# Mutating a minibinder against a halobacterial nucleotidyltransferase domain

The target is a nucleotidyltransferase domain-containing protein from Halobacteria.

Target sequence: MATPDGVDSHTAAANAFVRRVEALDTEGLESLILFGSTARGEASGLDSDVDFLAVVGDDADRATIEDELRDAAYDVMLEHGPVVEVHVLSRSTFETRRDHPFVDRAVRDGDAYV

Starting binder sequence: MTEAERNQAAADAAGVPMEVKAAPNGYVFKRPPSSKLTIEQLRAVIRLFEGFIASGRASPSVRRYLEREIELLRERLAELEAAQ

A model of the two together, with the target as the first chain:
Amino acid sequence: MATPDGVDSHTAAANAFVRRVEALDTEGLESLILFGSTARGEASGLDSDVDFLAVVGDDADRATIEDELRDAAYDVMLEHGPVVEVHVLSRSTFETRRDHPFVDRAVRDGDAYV
Amino acid sequence: MTEAERNQAAADAAGVPMEVKAAPNGYVFKRPPSSKLTIEQLRAVIRLFEGFIASGRASPSVRRYLEREIELLRERLAELEAAQ
């Protein structure tokens, strides 16, 4: 029997992370963007991370948001295996720092959620 | 004793406020936010992560994760040291 949905472990981890973050209904989280090899469908094995960029409002309680996102990432890693990396940026940084490597990658090939 | 249990004991002995849990790809380090760690705790977490990387037991994915964690912790440590 094939896996229940045919989804690889990196895609499953990404989906689980998004579901957990959506369930948190976190104040001040403005965008959650999957990028990198998982977003491109190129993730493989133990060598690939699941990468998210979290854009938070300039007035948001960033420390609390980071805590909640880190807890969700830990739970996903424990359940699914792939490392989930969450990179947090303020809205102003996201909009103004074109030279930021994660902003460039998220804009080019990211899948946005939230 | 599992590897996760061994690493938890090392964290406890170093006074690091961290949980180490088994995961499908090894184990995961759950630490407090860096903003809530003292200078001494930041140094201890960094040394623990560096030791784990040096041991060669981390998968490539876990190694990259720990390297990024060390980077973040060093940035916070530098902020606190500059404020001394």

All structures and binding effects here are model predictions, so experiments might show something different.

1. The first mutant changes Arg64 to Thr and Arg68 to Asn in the binder's third helix, and predicted affinity falls relative to the starting design, our baseline. Arg64 forms a salt bridge with target Asp49 and a hydrogen bond to the backbone of target Asp47, while Arg68 lies against target Glu85. The mutant cannot be placed reliably on the target, plausibly because short, neutral side chains lack the reach and charge for this acidic patch.

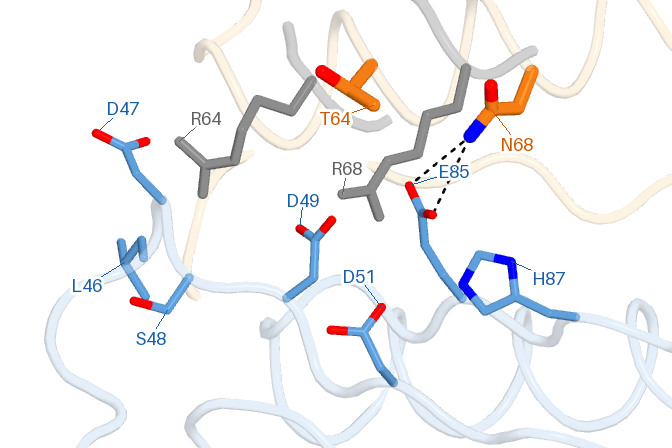
Arg64 to Thr and Arg68 to Asn, with old side chains in gray, new ones in orange, and target residues including Asp47, Asp49 and Glu85 in blue. In every panel, a dashed line is a polar contact in that particular model; the text goes by what most predictions agree on, which may be fewer bonds.

2. With binder Asn25 to Gly, Pro33 to Asp, Ile39 to Ala and Ser61 to Leu, predicted binding is weaker. In the baseline, Asn25 hydrogen-bonds to the backbone of target Gly81, Ser61 hydrogen-bonds to target Leu46 and Asp49, and Pro33 rests on target Asp67. Ile39 has no stable contact. The new binding mode is uncertain, but losing two polar side chains and putting an acid beside Asp67 could both hurt.

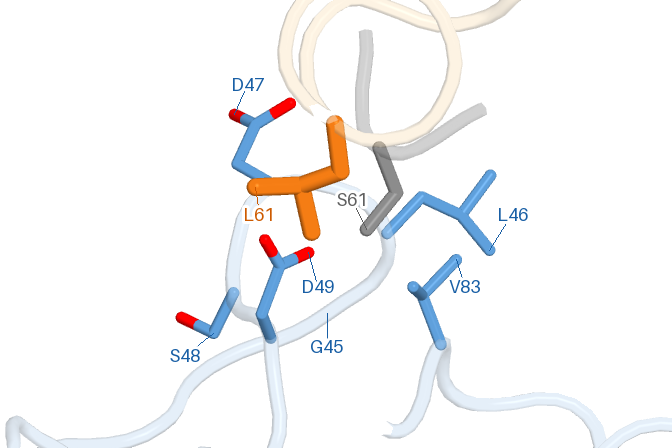
Ser61 to Leu, overlaid on the earlier pose, near target Leu46, Asp47 and Asp49.

3. Changing binder Pro24 to Trp, Lys30 to Ile and Arg68 to Lys is computed to be unfavorable. Pro24 sits in a loop against target His80 and Gly81, Lys30 on the second strand meets target Tyr74, and Arg68 meets target Glu85. No dependable complex emerges. Tryptophan may be too bulky for the loop, though the other mutations could equally be responsible.

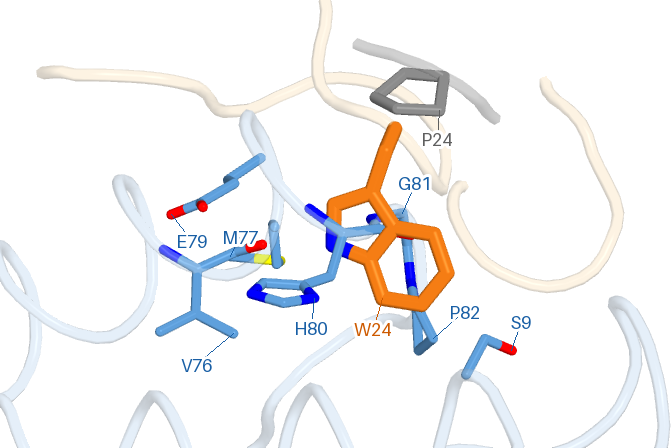
Pro24 to Trp, overlaid on the earlier pose, near target Glu79, His80 and Gly81.

4. This mutant combines binder Pro24 to His, Lys30 to Asn, Lys36 to Arg and Arg64 to Gly. Predicted affinity decreases, and the docking is unresolved. Arginine could in principle preserve the salt bridge from Lys36 to target Asp67. Glycine, however, cannot replace the one from Arg64 to target Asp49, and it tends to destabilize helices, which makes it a reasonable suspect.

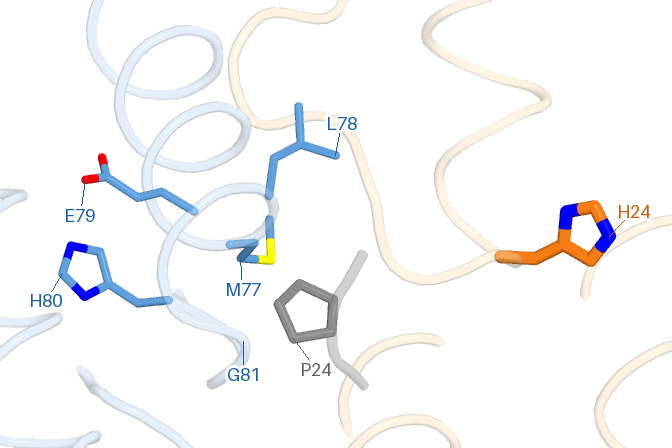
Pro24 to His, overlaid on the earlier pose, near target Leu78, His80 and Gly81.

5. A binder carrying Asn25 to Gln and Arg31 to Pro is predicted to bind more weakly. Arg31 lies close to the like-charged target Arg70, but its backbone hydrogen-bonds to target Tyr74. Proline removes the repulsion at the risk of distorting the strand, and the longer Gln25 may miss target Gly81. Both explanations are inferences, since the mutant has no well-defined placement.

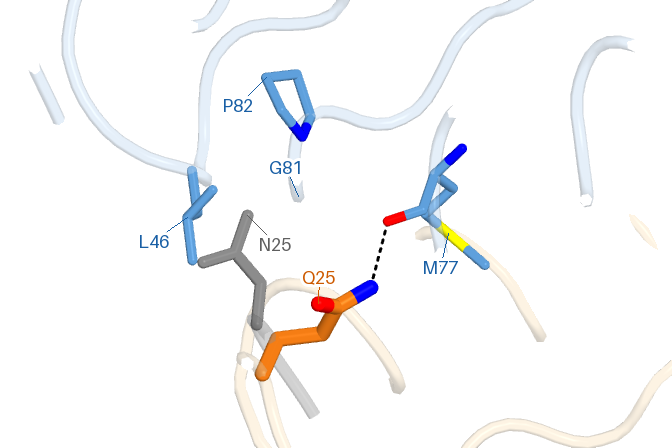
Asn25 to Gln beside target Leu46, Gly81 and Pro82.

6. Binder Asn7 to Leu, Glu19 to Phe, Val28 to Leu and Lys30 to His come together, and predicted affinity falls. Neither Asn7 nor Glu19 consistently touches the target in the baseline. Val28 packs against target Tyr74, Met77 and Leu78, with Lys30 also on Tyr74. The new side chains may fit this hydrophobic helix face poorly, but there is no trustworthy complex to inspect.

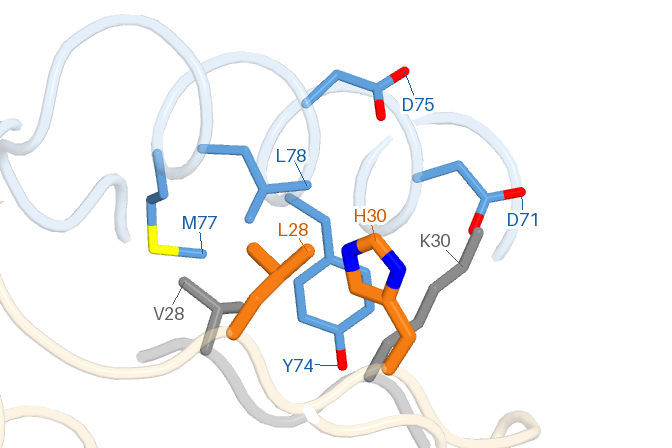
Val28 to Leu and Lys30 to His, overlaid on the earlier pose, near target Tyr74, Met77 and Leu78.

7. For binder Lys30 to Asn, Ser35 to Phe, Pro60 to Tyr and Tyr65 to Ile, predicted binding is weaker. Tyr65 covers target Met77 and Val83, Pro60 touches target Asp47, and Lys30 touches target Tyr74, while Ser35 has no regular partner. The mutant's orientation is uncertain. Isoleucine may cover the nonpolar patch less well than an aromatic ring, though its effect is not isolated.

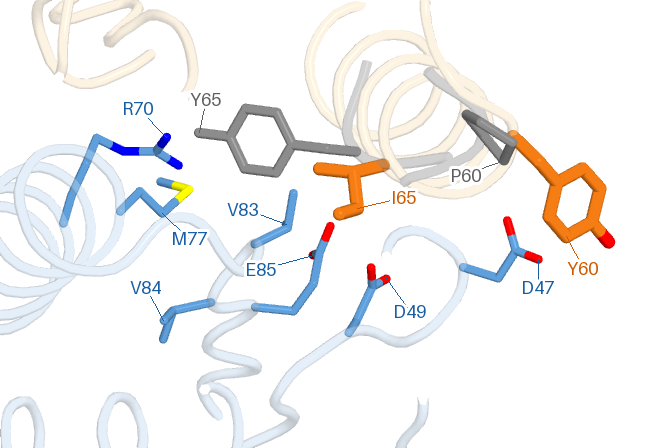
Tyr65 to Ile and Pro60 to Tyr, overlaid on the earlier pose, near target Asp47, Met77 and Val83.

8. The combination of binder Pro24 to Phe, Val28 to Phe, Lys30 to Met and Arg31 to Asp is computed to be unfavorable and yields no convincing complex. An aspartate might complement target Arg70, but that same target helix carries Asp67 and Asp71, which could repel it. The two phenylalanines may also crowd sites where proline and valine were already in contact.

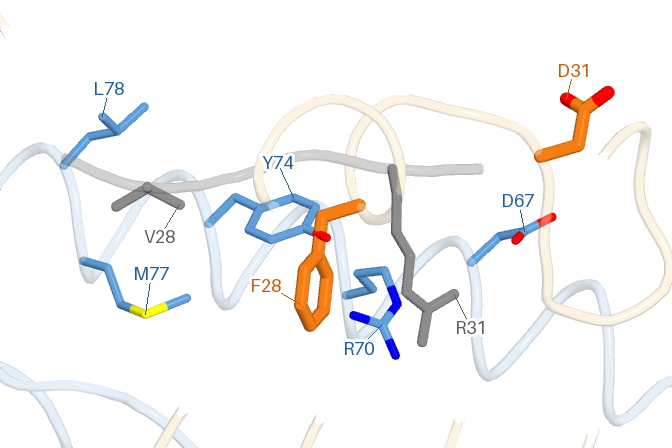
Val28 to Phe and Arg31 to Asp, overlaid on the earlier pose, near target Asp67, Arg70, Tyr74 and Leu78.

9. With binder Glu19 to Val, Lys30 to Tyr, Arg31 to Lys and Pro33 to Phe, predicted affinity rises, and this mutant becomes the baseline. Where Arg31 sat against target Arg70, Lys31 forms a salt bridge with target Asp71 and lies along target Tyr74. Trading repulsion for attraction is a plausible explanation, though it is not tested alone. Val19 and Tyr30 only graze Tyr74, and Phe33 loses the proline's contact with target Asp67. Elsewhere, binder Tyr27 gains packing against target Leu46 and Val83 and a hydrogen bond to the Leu46 backbone. Binder Pro24 leaves target Gly81, and binder Val28 leaves target Met77 and Leu78.

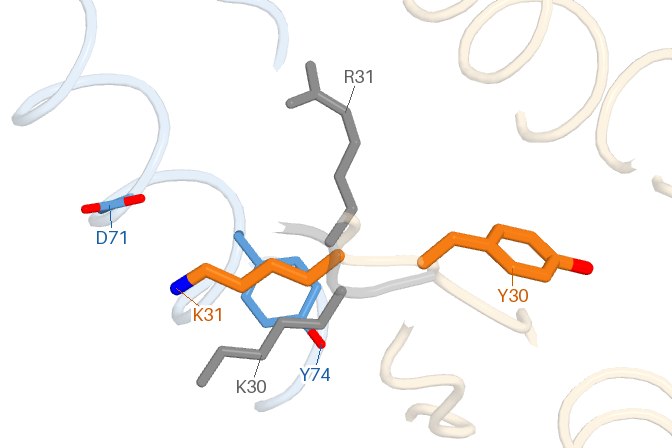
Arg31 to Lys and Lys30 to Tyr near target Asp71 and Tyr74, with the old binder overlaid on the new pose.

10. Next come binder Ala23 to Leu and Pro24 to Tyr, and predicted affinity falls sharply. Ala23, on the first strand, rests against target Leu78, and Pro24 now meets target Glu79. The mutant has no clear docking position. There may be little room for larger side chains where the binder passes the end of this target helix.

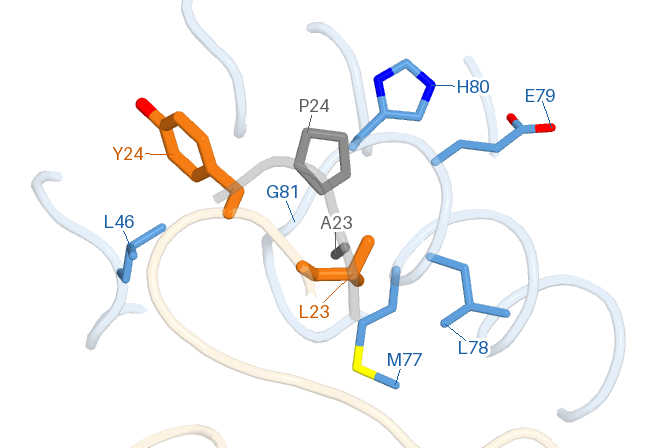
Ala23 to Leu and Pro24 to Tyr beside target Leu78, Glu79 and His80.

11. Mutating binder Tyr27 to Trp, Ser61 to Phe and Arg64 to Ser makes predicted binding much weaker. In the baseline, Ser61 and Arg64 both hold target Asp49, by a hydrogen bond and a salt bridge respectively, and Tyr27 bonds to the backbone of target Leu46. The new contacts cannot be assigned, but altering all three probably undoes the polar grip on this target loop.

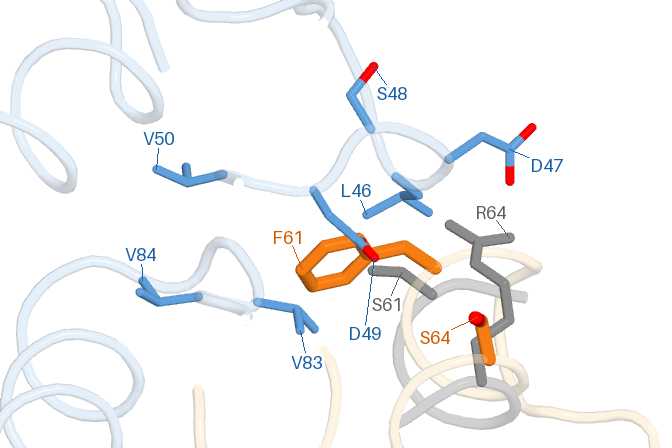
Ser61 to Phe and Arg64 to Ser, overlaid on the earlier pose, near target Leu46, Asp47 and Asp49.

12. The binder with Val19 to Tyr, Asn25 to Gln and Ser61 to Phe is predicted to bind far more weakly, with no reliable placement. Val19 only brushes target Tyr74, whereas Asn25 and Ser61 hydrogen-bond to target Gly81 and Asp49 respectively. Gln25 and Phe61 each appeared in an earlier unfavorable mutant, which suggests that these sites prefer short polar side chains.

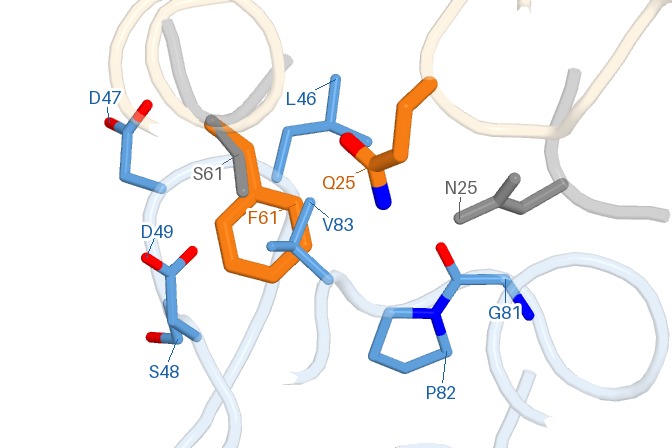
Ser61 to Phe and Asn25 to Gln, overlaid on the earlier pose, near target Leu46, Asp49 and Gly81.

13. After binder Tyr30 to His, Lys31 to Arg, Ile39 to Arg and Val62 to Ile, predicted affinity decreases steeply. Tyr30 and Val62 make only glancing contact with target Tyr74 and Val83, and Ile39 makes no lasting contact. That draws attention to Lys31 and its salt bridge with target Asp71. Arginine might drift back toward target Arg70, although the complex is too uncertain to show this.

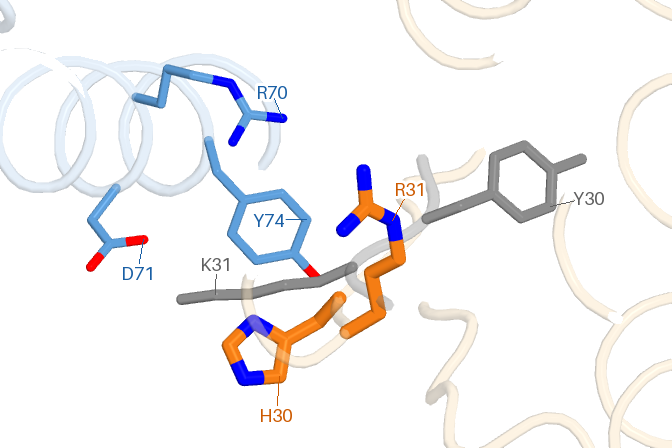
Lys31 to Arg and Tyr30 to His, overlaid on the earlier pose, near target Arg70, Asp71 and Tyr74.

14. This mutant combines binder Val19 to Glu, Phe29 to Tyr and Ser34 to Ile. Predicted binding is much stronger, and all three mutations enter the baseline. Phe29, on the second strand, already packed against target Met77, Leu78, Gly81 and Val83. Tyr29 lies on target Tyr74, Met77, Leu78 and Val83 and adds hydrogen bonds to the backbone of Gly81 and Val83, so a ring tipped with a hydroxyl seems well suited to this patch. Glu19, the starting residue restored, now hydrogen-bonds to target Tyr74 and packs against it. Ile34 leans on target Arg70, where serine had no stable contact. Each mutation adds something, so the gain cannot be assigned to one.

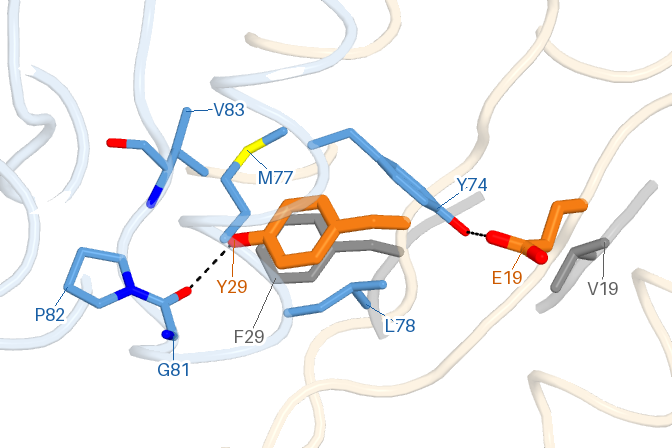
Phe29 to Tyr and Val19 to Glu beside target Tyr74, Met77, Leu78, Gly81 and Val83.

15. Changing binder Ala23 to Arg, Pro24 to Tyr, Tyr29 to Arg and Ser61 to Tyr is computed to be highly unfavorable, and no credible binding mode is found. Arg29 replaces a well-packed ring with a charge at a largely nonpolar site. The other mutations enlarge small residues that meet target Leu78, Glu79 and, in this baseline, the Leu46 backbone. Any of these could account for the loss.

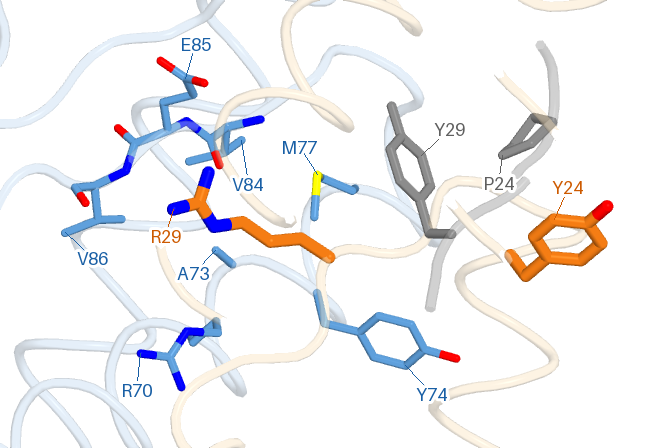
Tyr29 to Arg and Pro24 to Tyr, overlaid on the earlier pose, with target Arg70, Tyr74, Met77 and Glu85.

16. With binder Lys21 to Arg and Phe33 to Ala, predicted affinity falls a long way. Lys21 lies against target Leu78, and Phe33 has by now settled against target Asp71. Alanine would give up most of that surface, and arginine's broad head may fit less well than lysine. Without a dependable structure or single mutants, the two effects cannot be separated.

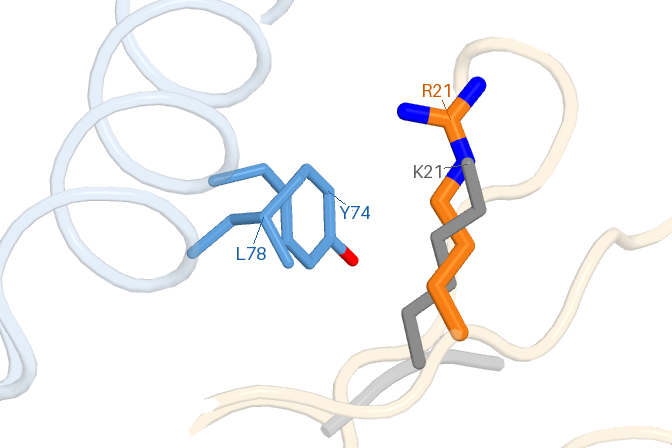
Lys21 to Arg beside target Tyr74 and Leu78.

17. A binder carrying Tyr27 to Asn and Pro32 to Glu is predicted to bind far more tightly and becomes the baseline. Pro32 had no consistent partner, but Glu32 engages target Arg70 through both a salt bridge and a backbone hydrogen bond. Its loop neighbors gain contacts too: Phe33 packs against target Asp67, the Ile34 backbone hydrogen-bonds to that aspartate, and Ser35 meets target Ala63. Removing the proline may let the loop settle along the helix. Asn27 gives up the tyrosine's hold on target Leu46 and merely skims target Gly81, so the contacts point toward Glu32, although neither mutation is tested alone.

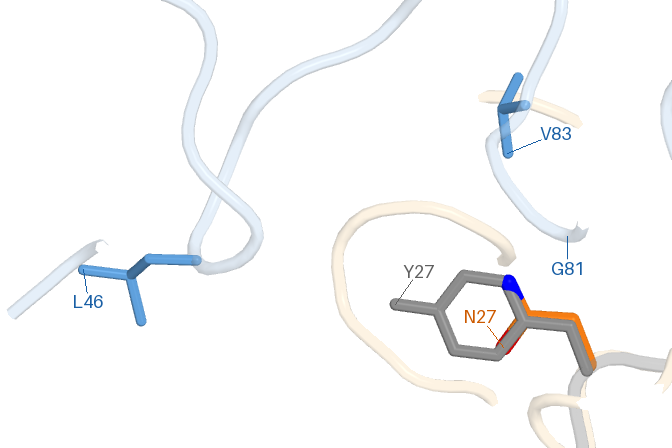
Tyr27 to Asn beside target Leu46, Gly81 and Val83.

18. Binder Glu19 to Arg, Asn25 to Gly, Lys31 to Arg and Ile34 to Glu come together, and predicted affinity decreases greatly. Each replaces a residue with a polar link to the target: Glu19 to target Tyr74, Asn25 to target Gly81, Lys31 to target Asp71, and the Ile34 backbone to target Asp67. Glu34 might pair with target Arg70 but could also be repelled by Asp67. The binding geometry is too uncertain to tell.

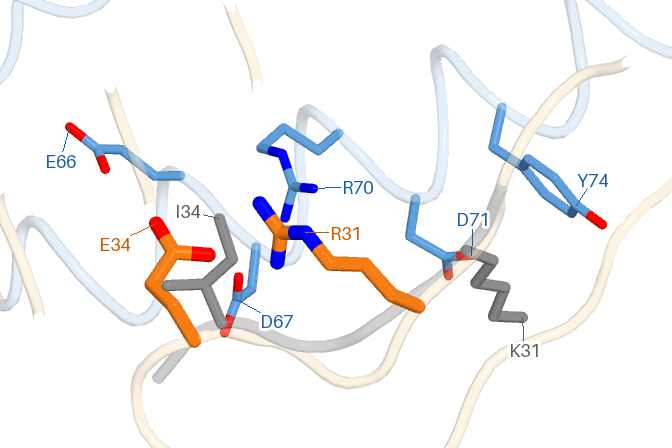
Lys31 to Arg and Ile34 to Glu, overlaid on the earlier pose, near target Asp67, Arg70, Asp71 and Tyr74.

The best design overall is mutant 17, which has a confidently modelled interface and much stronger predicted binding than the start. It carries Tyr27 to Asn, Phe29 to Tyr, Lys30 to Tyr, Arg31 to Lys, Pro32 to Glu, Pro33 to Phe and Ser34 to Ile.

Final binder sequence: MTEAERNQAAADAAGVPMEVKAAPNGNVYYKEFISKLTIEQLRAVIRLFEGFIASGRASPSVRRYLEREIELLRERLAELEAAQ

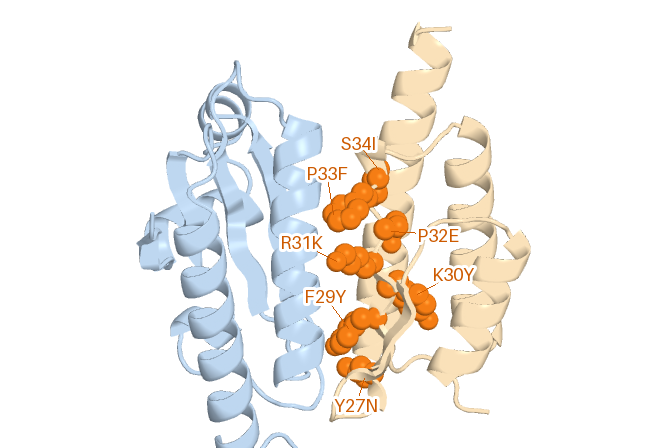
The whole final complex, with the target in pale blue, the binder in pale orange and the side chains that differ from the start as orange spheres.

The predictions favor a binder that covers the target's hydrophobic patch of Tyr74, Met77, Leu78 and Val83 while satisfying the polar groups at its edge. Tyrosine at binder position 29 does both. It is supported by a second ring at Tyr65, by Lys21 and a small Ala23 against target Leu78, and by hydrogen bonds from Glu19 to target Tyr74 and from Asn25 to target Gly81.

Around that patch, they favor charges matched residue by residue. Binder Lys31 pairs with target Asp71, and binder Glu32 and Glu69 pair with target Arg70. In the binder loop, Phe33 and Ile34 supply nonpolar packing, while Ile34 and Ser35 hydrogen-bond to target Asp67. On the third helix, a small polar Ser61 and a long basic Arg64 hold target Asp49, with Arg68 against target Glu85.

The predictions disfavor mutants with bulky residues at binder positions 23, 24 or 61, replacements for Asn25, short neutral residues at 64, or arginine in place of Tyr29 or Lys31. Every mutant changes several residues at once, so these preferences are inferred from combinations.